The target, from mouse double C2-like domain-containing protein gamma, is this C2 domain: ERGRILLSLCYSSERGGLLVGVLRCVHLAPMDANGYSDPFVRLFLHPSSGKKSKYKTSVRRKTLNPEFNEEFFYAGHREELAQKALLVSVWDYDLGTADDFIGGVQLSGRASGERLRHWRECLGHCDHRLELWH

The starting binder is this antibody Fv: VH: EVQLVQSGAEVKKPGSSVKVSCKASGGLARNSQLSWVRQAPGQGLEWMGGIILIFILINYAQKFQGRVTITADESTSTAYMELSSLRSEDTAVYYCARFPLPKGDEPSVSWGQGTLVTVSS VL: NFMLTQPHSVSESPGKTVTISCTRSSGSIISDRVYWYQQRPGSAPTTVIYRNNKRPSGVPDRFSGSIDSSSNSASLTISGLKTEDEADYYCQSYDFDDNIIVFGGGTKLTVL

The two are predicted to dock like this:
């Protein structure tokens, strides 16, 4: 079974930017010897243009099915943001050493399938929240 | 173990372009960055750019932005690097290298054998 | 993005121990794994240390790697030096946030 992540996207006309919700993951690959991971998610809106482009969720301990329910904001005009790509990566936290990569996805106008549809639908309309698994 | 096999040495005139190929015997791995690294005579390793296949993301070192183009063809398991507007400072050995994403116990980096590009009048 | 700084050269006698440093200019050295490559003249680099302190199959256990967060540096240590260890050594890290590969400037090891 493939690991999956549930993401929420919404361009907020009131706030003038893209709201990205990292809701939860399921079926993550175990990274610890005891069959668990300590997952967290990194977001990177590429390319960086001098604005805040990177976020991390909090770490969820000892789970392959973390629930984050955290929301992040990327300020900017809809057309400008639509030309960017949202890189979403899931990592296993390890105190005192570098984290291990679990998996990732790109949402952008250059993507395909559900990744393209999610990006295009949410940046094509104001205030149109869409939650999709990836 | 993946082998990276590069195209042969080239001699080029200033102002021309060179395109080096890099074929991966086990395919282009999606959980890796395939990068190009050059080394001028007597100098260190210089990263030029790379492609991360899982993200379809191409990054170039600032020094080479505008002169280098990196492409990949998954159907032939071959990556390409093209460097334009060549000058004598571009004389170097050009390596392709596969840097695995850090997934725990991933293997070491795979290096191609290198391609000597000589730029001379 | 960050830079990795190595000494230009180091030398030591056969049988002795040498340590080659690799200092990261910004962000923490523990954030991204450090790799070490040996390069003999005319050859492609080969990996002697990956993931900070792991040795690939075939690399002698006299090669070791370490990380020191207080000095924000990595080190390659070679004990029981042999004349065959004379080579250039490079550290490398992956800056995943910017998706770039960062090399140190390289260190020439001379075994006297």
């Amino acid at each position: 079974e493939r690991g999956r992540i549930l993401l929420s996207l919404c361009y907020s006309s009131e706030r003038g930017g893209l709201l990205v919700g990292v809701l939860r993951c399921v079926h993550l690959a175990p990274m610890d010897a005891n069959g668990y991971s300590d997952p967290f998610v990194r977001l990177f809106l590429h390319p960086s243009s001098g604005k805040k482009s990177k976020y991390k969720t909090s770490v969820r301990r000892k789970t392959l099915n973390p629930e984050f329910n955290e929301e992040f904001f990327y300020a900017g005009h809809r057309e400008e943001l639509a030309q960017k790509a949202l890189l979403v990566s899931v990592w296993d936290y390890d105190l005192g050493t570098a984290d291990d990569f679990i998996g990732g996805v790109q949402l952008s106008g250059r993507a395909s399938g559900e990744r393209l549809r999610h990006w295009r639908e949410c940046l094509g309309h104001c205030d149109h929240r869409l939650e999709l698994w990836h | 173990e993946v082998q990276l096999v590069q195209s042969g040495a080239e001699v080029k005139k200033p102002g021309s372009s060179v395109k080096v190929s890099c074929k991966a015997s086990g395919g282009l791995a999606r959980n890796s960055q395939l990068s190009w690294v050059r080394q001028a005579p007597g100098q260190g390793l210089e990263w030029m750019g790379g492609i991360i296949l899982i993200f379809i993301l191409i990054n170039y070192a600032q020094k080479f932005q505008g002169r280098v183009t990196i492409t990949a063809d998954e159907s032939t398991s071959t990556a390409y690097m093209e460097l334009s507007s060549l000058r004598s400072e571009d004389t170097a050995v050009y390596y392709c290298a596969r840097f695995p994403l850090p997934k725990g116990d991933e293997p070491s980096v795979s290096w191609g054998q290198g391609t000597l590009v000589t730029v001379s009048s | 993005n960050f830079m990795l700084t190595q000494p230009h050269s180091v030398s030591e006698s056969p049988g002795k121990t040498v340590t080659i440093s690799c200092t990261r200019s910004s962000g923490s050295i523990i954030s991204d794994r450090v790799y070490w490559y040996q390069q003999r003249p005319g050859s492609a680099p080969t990996t002697v240390i990956y993931r900070n302190n792991k040795r690939p199959s075939g690399v002698p256990d006299r090669f070791s790697g370490s990380i020191d967060s207080s000095s924000n540096s990595a080190s390659l240590t070679i004990s029981g030096l042999k004349t065959e260890d004379e080579a250039d050594y490079y550290c490398q890290s992956y800056d995943f946030d910017d998706n770039i590969i960062v090399f140190g400037g390289g260190t020439k090891l001379t075994v006297l």

The site is a sheet face with its neighbouring loops. The heavy chain rests on target L87, W91 and F101 and runs alongside target G104 to Q106. The light chain meets the target loop around A98 and pairs charges with target R42, K54 and D100.

Numbering is sequential along each chain. All the structures and binding effects here are computed predictions, and none has been measured. Each step mutates the best design so far, which we call the parent.

Suppose someone swaps in heavy-chain L57F/K103R and light-chain D98N. Would that be an upgrade for modelled binding? No, a large downgrade is predicted. In the parent, heavy-chain L57 lies against target H46, heavy-chain K103 only grazes the surface, and light-chain D98 forms a salt bridge with target K54. Asparagine lacks the charge for that bridge, but the variant cannot be placed reliably on the target, so the cause stays open.

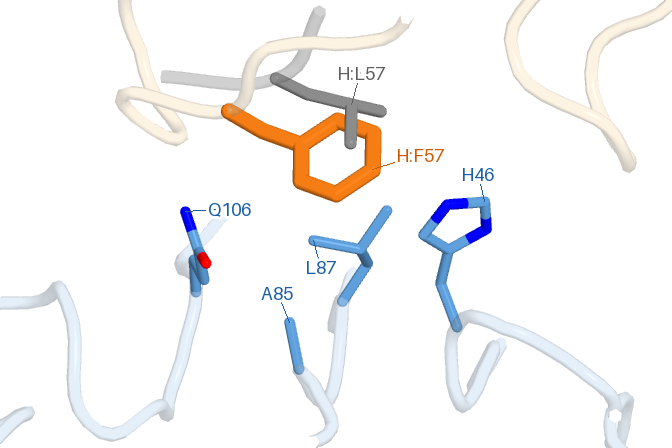
Heavy-chain L57F near target H46 and L87, with the old side chain gray, the new one orange and target residues blue. These views use one predicted model apiece and draw its polar contacts as dashes; the text counts only contacts that most of the models share.

Is heavy-chain N31Y with light-chain S31M/F96V expected to enhance affinity or reduce it? It is expected to enhance it, and all three mutations are kept. The tyrosine packs against target F101, which the asparagine hardly reaches. Light-chain V96 still sits on target W91, and light-chain M31, like the serine, only brushes target A98. The new aromatic contact is a plausible cause, though no mutation is tested alone.

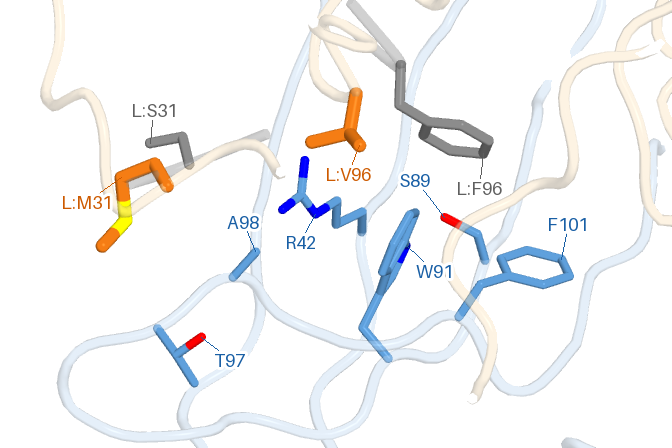
Light-chain S31M/F96V with target R42, W91 and A98.

Is heavy-chain I54V/F55L with light-chain I30G predicted to make this a weaker binder? Yes, it is predicted to be much weaker. The parent's heavy-chain F55 covers target L87, F101, G104 and V105, while heavy-chain I54 makes little contact. Light-chain I30 leans on target G96 and shares a backbone hydrogen bond with target A98. All three side chains shrink, but without a dependable model of the complex we cannot say which matters.

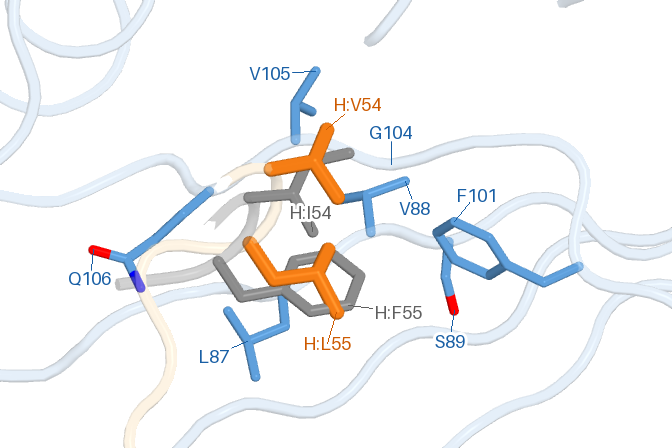
Heavy-chain I54V/F55L beside target L87, F101 and G104 to Q106.

Would heavy-chain P102N/K103S with light-chain V96S be expected to bind less well than the parent? Yes, weaker binding is predicted. Heavy-chain P102 and light-chain V96 both pack on target W91, and neither replacement does. Heavy-chain N102 still hydrogen-bonds to the backbone of target F101, while heavy-chain S103 trades packing on that residue for hydrogen bonds to target D100. Perhaps the polar gains fail to repay the lost packing.

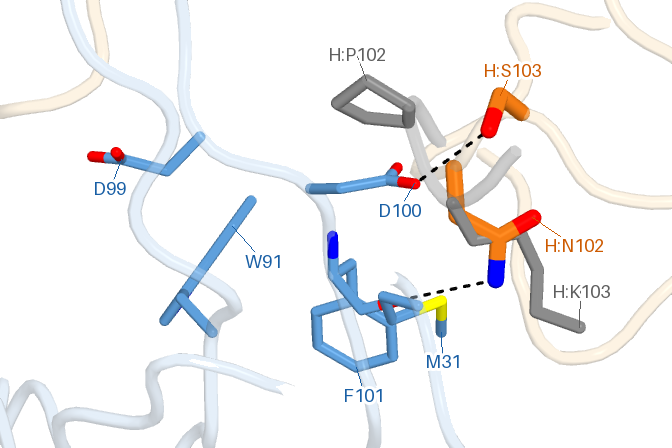
Heavy-chain P102N/K103S with target W91, D100 and F101.

Suppose we put in light-chain N99Y. Is that an upgrade? Yes, a predicted upgrade, and it becomes the parent. The asparagine has no lasting contact with the target, whereas the tyrosine reaches target F44. With only one mutation, the credit is clear. The likely reason is that a larger, aromatic side chain covers more of the sheet's hydrophobic face.

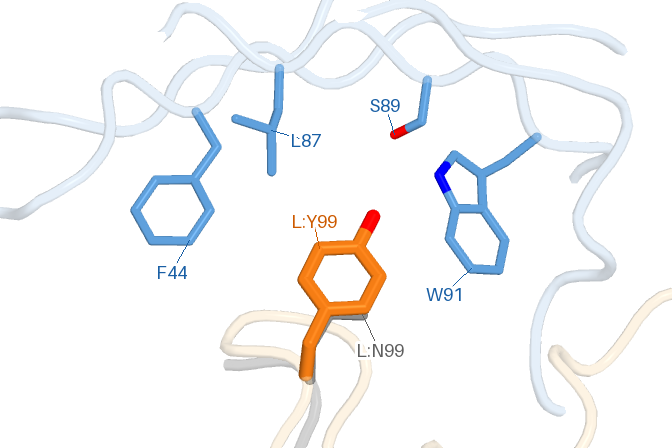
Light-chain N99Y among target F44, L87, S89 and W91.

Is heavy-chain F55L by itself expected to raise affinity or lower it? It is expected to do neither, so the parent stays. Leucine gives up packing on target L87, F101 and V105, but keeps target G104 and the backbone hydrogen bond to target Q106. Meanwhile heavy-chain I54 picks up target F101, and heavy-chain I56 engages target Q106. The neighbours appear to make up for the missing ring.

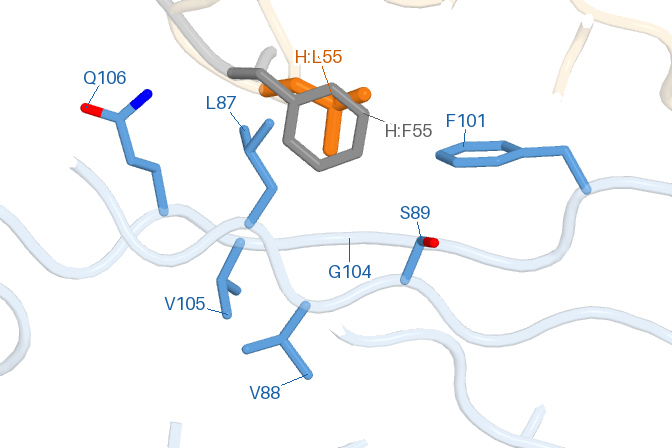
Heavy-chain F55L with target L87, F101, G104 and Q106.

Does heavy-chain N59H/P102K/K103S weaken modelled binding? Yes, far weaker binding is predicted. Heavy-chain K102 hydrogen-bonds to the backbone of target I102, but loses the proline's packing on target W91 and its backbone pairing with target F101. Heavy-chain S103 does not pack on target F101 as the lysine does, heavy-chain H59 loses a faint touch on target H46, and heavy-chain L57 leaves target L87. Two loops seem to loosen together.

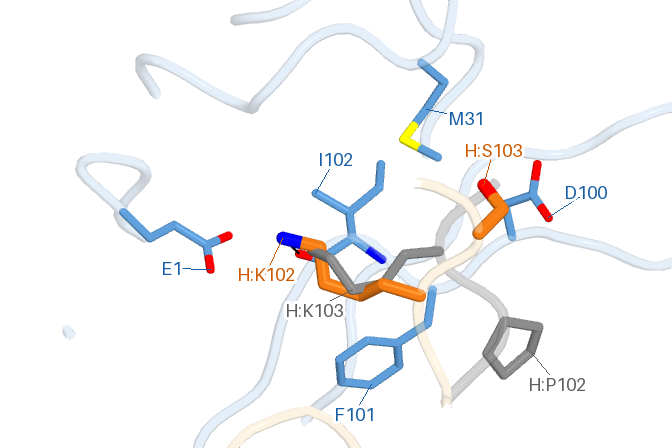
Heavy-chain P102K/K103S near target D100, F101 and I102, with the old binder laid onto the new pose.

Would heavy-chain F55W/P102G/K103Q with light-chain D97E be predicted to bind less well than the parent? Yes, weaker binding is expected. Yet the tryptophan extends the packing to target S89 and Q106, and the glutamate bridges target K56 as well as R42. Against that, the glycine loses the proline's hold on target W91 and F101, and the glutamine exchanges packing on target F101 for a backbone hydrogen bond to target D100. Those losses, and glycine's flexibility, may outweigh the gains.

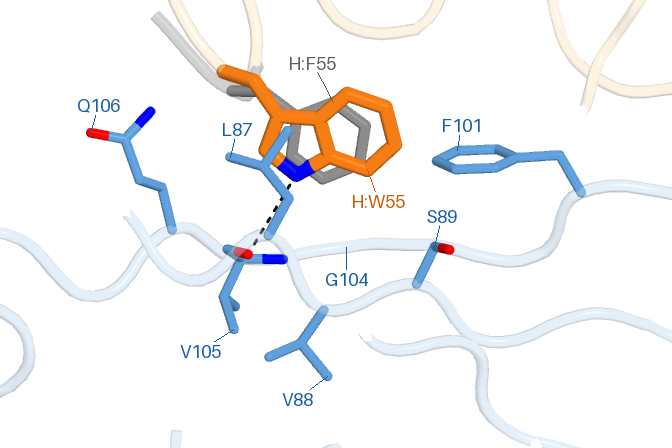
Heavy-chain F55W with target L87, S89, F101 and V105.

Suppose someone introduces heavy-chain F55L/I56E/P102D and light-chain R33H. Would that be an upgrade? Yes, modelled binding improves, and all four are carried forward. Where the isoleucine only skims the target, heavy-chain E56 forms a salt bridge with target R115 and a backbone hydrogen bond to target Q106. Heavy-chain D102 leaves target W91 and bridges target R2, while the backbone pairing with target F101 passes to heavy-chain L101.

Heavy-chain L55 keeps the phenylalanine's contacts except target L87, and light-chain H33 holds target D100 by a hydrogen bond in place of a salt bridge. Matching two acids to target arginines may explain the gain, but this step cannot divide the credit.

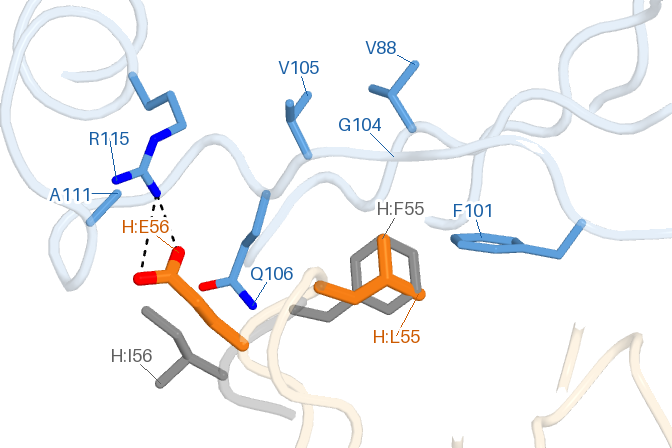
Heavy-chain F55L/I56E with target F101, Q106 and R115.

Is heavy-chain Y31P/I54L with light-chain R51S/D97E expected to be affinity-enhancing or affinity-reducing? It is expected to be strongly reducing. Both heavy-chain replacements still touch target F101, but target R2 loses the tyrosine's packing and its bridge to heavy-chain D102. Light-chain S51 also drops the arginine's bridge to target D100. Light-chain E97 adds a bridge to target K56, apparently too little to compensate.

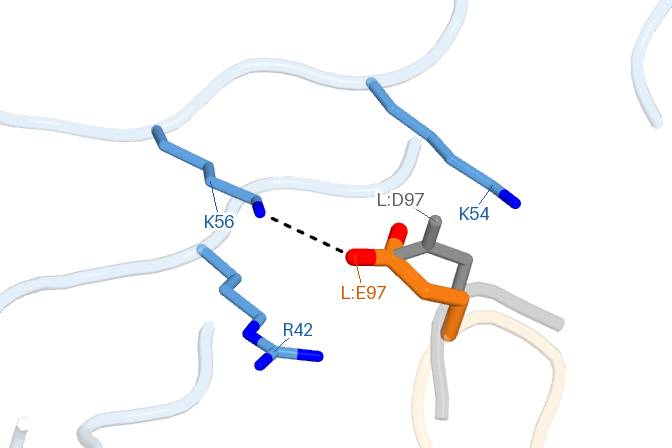
Light-chain D97E with target R42, K54 and K56.

Is heavy-chain L55I/G104S with light-chain Y99R predicted to give a weaker binder? Yes, much weaker, as computed. The isoleucine swaps target F101 for L87, and the serine adds a hydrogen bond to target R2. In this parent, light-chain Y99 hydrogen-bonds to target S89 and packs on target W91; arginine does neither, lying on target F44 instead. A positive charge may suit this hydrophobic, basic-edged patch poorly, although the other mutations could contribute.

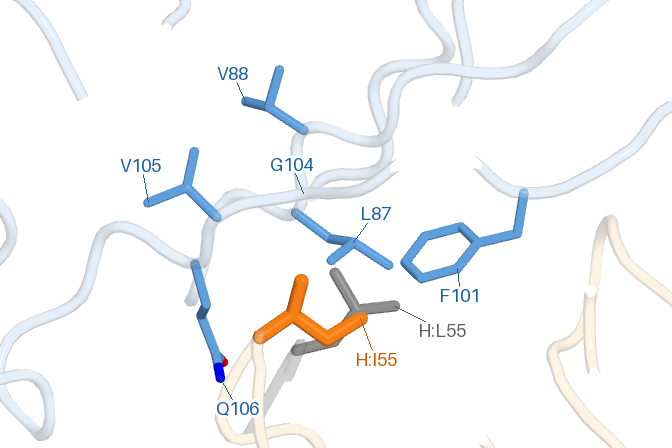
Heavy-chain L55I beside target L87, F101 and V105.

Would the light-chain V96T variant be expected to bind less well than the parent? No, comparable binding is predicted, and valine stays. Threonine has nearly the same shape, keeps the contact with target W91, and adds hydrogen bonding to target R42. A hydroxyl must shed water to bond at an interface, which may be why the exchange comes out even.

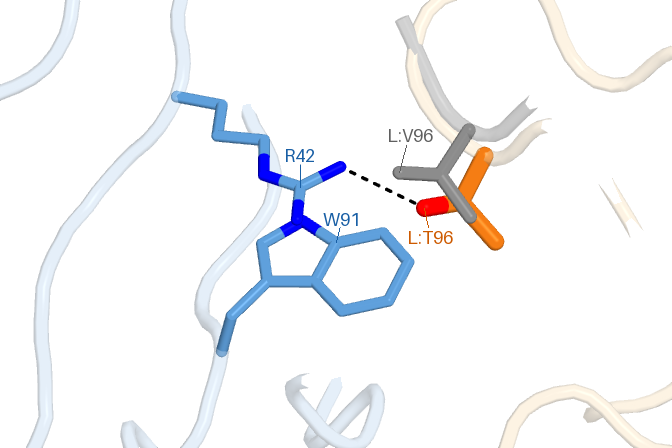
Light-chain V96T with target R42 and W91.

Suppose we swap in light-chain I30R. Is that an upgrade? No, it is predicted to be more of a wash, and the parent stands. Arginine rests on target G96 and keeps the backbone hydrogen bond with target A98, just as isoleucine does. A bond between backbones needs no particular side chain, which probably explains the tolerance.

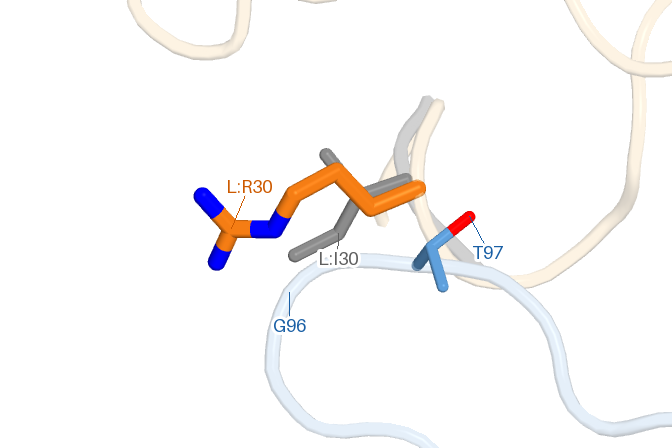
Light-chain I30R next to target G96 and T97.

Is light-chain D98R expected to enhance affinity or reduce it? It is expected to reduce it. The aspartate pairs with target K54, while the arginine, now sharing that lysine's charge, finds no stable partner. Light-chain D97 takes up a bridge to target K54, but apparently does not make good the charge reversal.

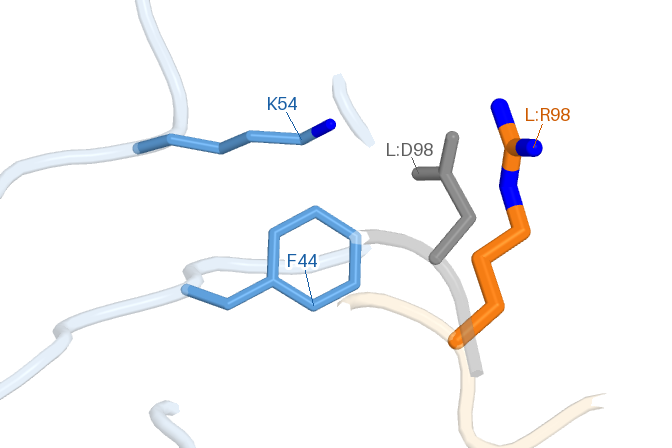
Light-chain D98R with target F44 and K54.

Is heavy-chain Y31F/L55I/L101W with light-chain D97A expected to make the binder weaker? Yes, a large loss is predicted. The phenylalanine preserves the tyrosine's packing and the tryptophan adds target W91, but the isoleucine loses target F101. The alanine touches target K54 and gives up the salt bridge to target R42. Either loss could matter, and the contacts alone do not account for so large a drop.

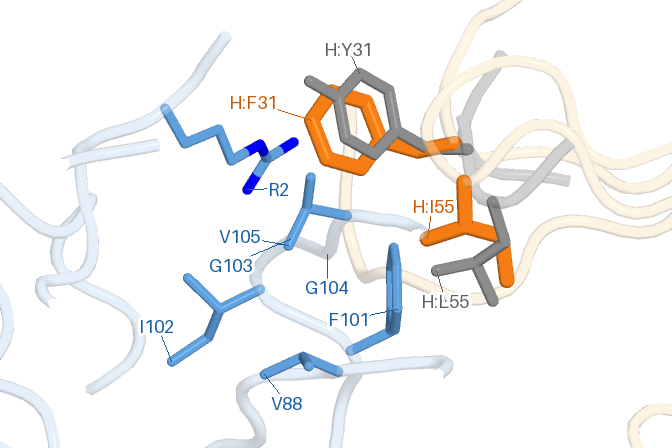
Heavy-chain Y31F/L55I with target R2, F101, G104 and V105.

The best design overall carries heavy-chain N31Y/F55L/I56E/P102D and light-chain S31M/R33H/F96V/N99Y. It is predicted to bind far better than the start, with a confidently modelled interface.

Its sequence is: VH: EVQLVQSGAEVKKPGSSVKVSCKASGGLARYSQLSWVRQAPGQGLEWMGGIILILELINYAQKFQGRVTITADESTSTAYMELSSLRSEDTAVYYCARFPLDKGDEPSVSWGQGTLVTVSS VL: NFMLTQPHSVSESPGKTVTISCTRSSGSIIMDHVYWYQQRPGSAPTTVIYRNNKRPSGVPDRFSGSIDSSSNSASLTISGLKTEDEADYYCQSYDVDDYIIVFGGGTKLTVL

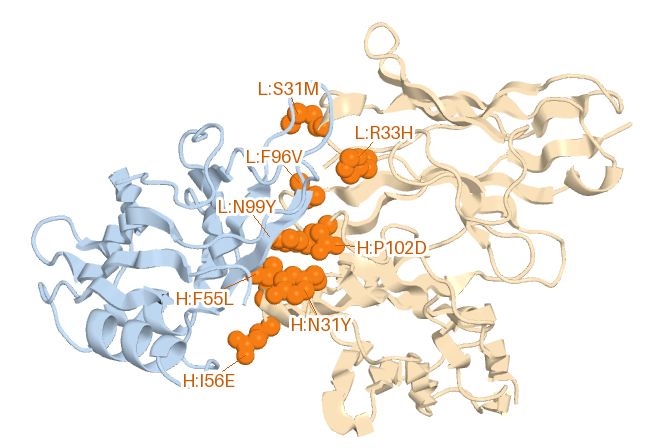
The whole final complex, with the target pale blue, the binder pale orange and side chains that differ from the start as orange spheres.

So what does this target want? The predictions favor hydrophobic cover for its exposed aromatics: heavy-chain Y31, I54, L55 and L101 around target F101, and light-chain V96 and Y99 on target W91. Among these, only light-chain Y99 has a gain shown in isolation. Heavy-chain position 55 accepts leucine or phenylalanine, and light-chain position 96 valine or threonine. Backbone hydrogen bonds to target A98, F101 and Q106 persist from start to finish.

Around that core, the predictions favor complementary charge: heavy-chain E56 and D102 facing target R115 and R2, light-chain D97 and D98 facing target R42 and K54, and heavy-chain K103 and light-chain R51 facing target D100.

They argue against arginine at light-chain position 98. Less certainly, since these mutations always come with others, they also disfavor arginine at light-chain position 99, isoleucine at heavy-chain position 55, and replacing heavy-chain K103 or light-chain D97. Judge each new contact together with whatever it displaces.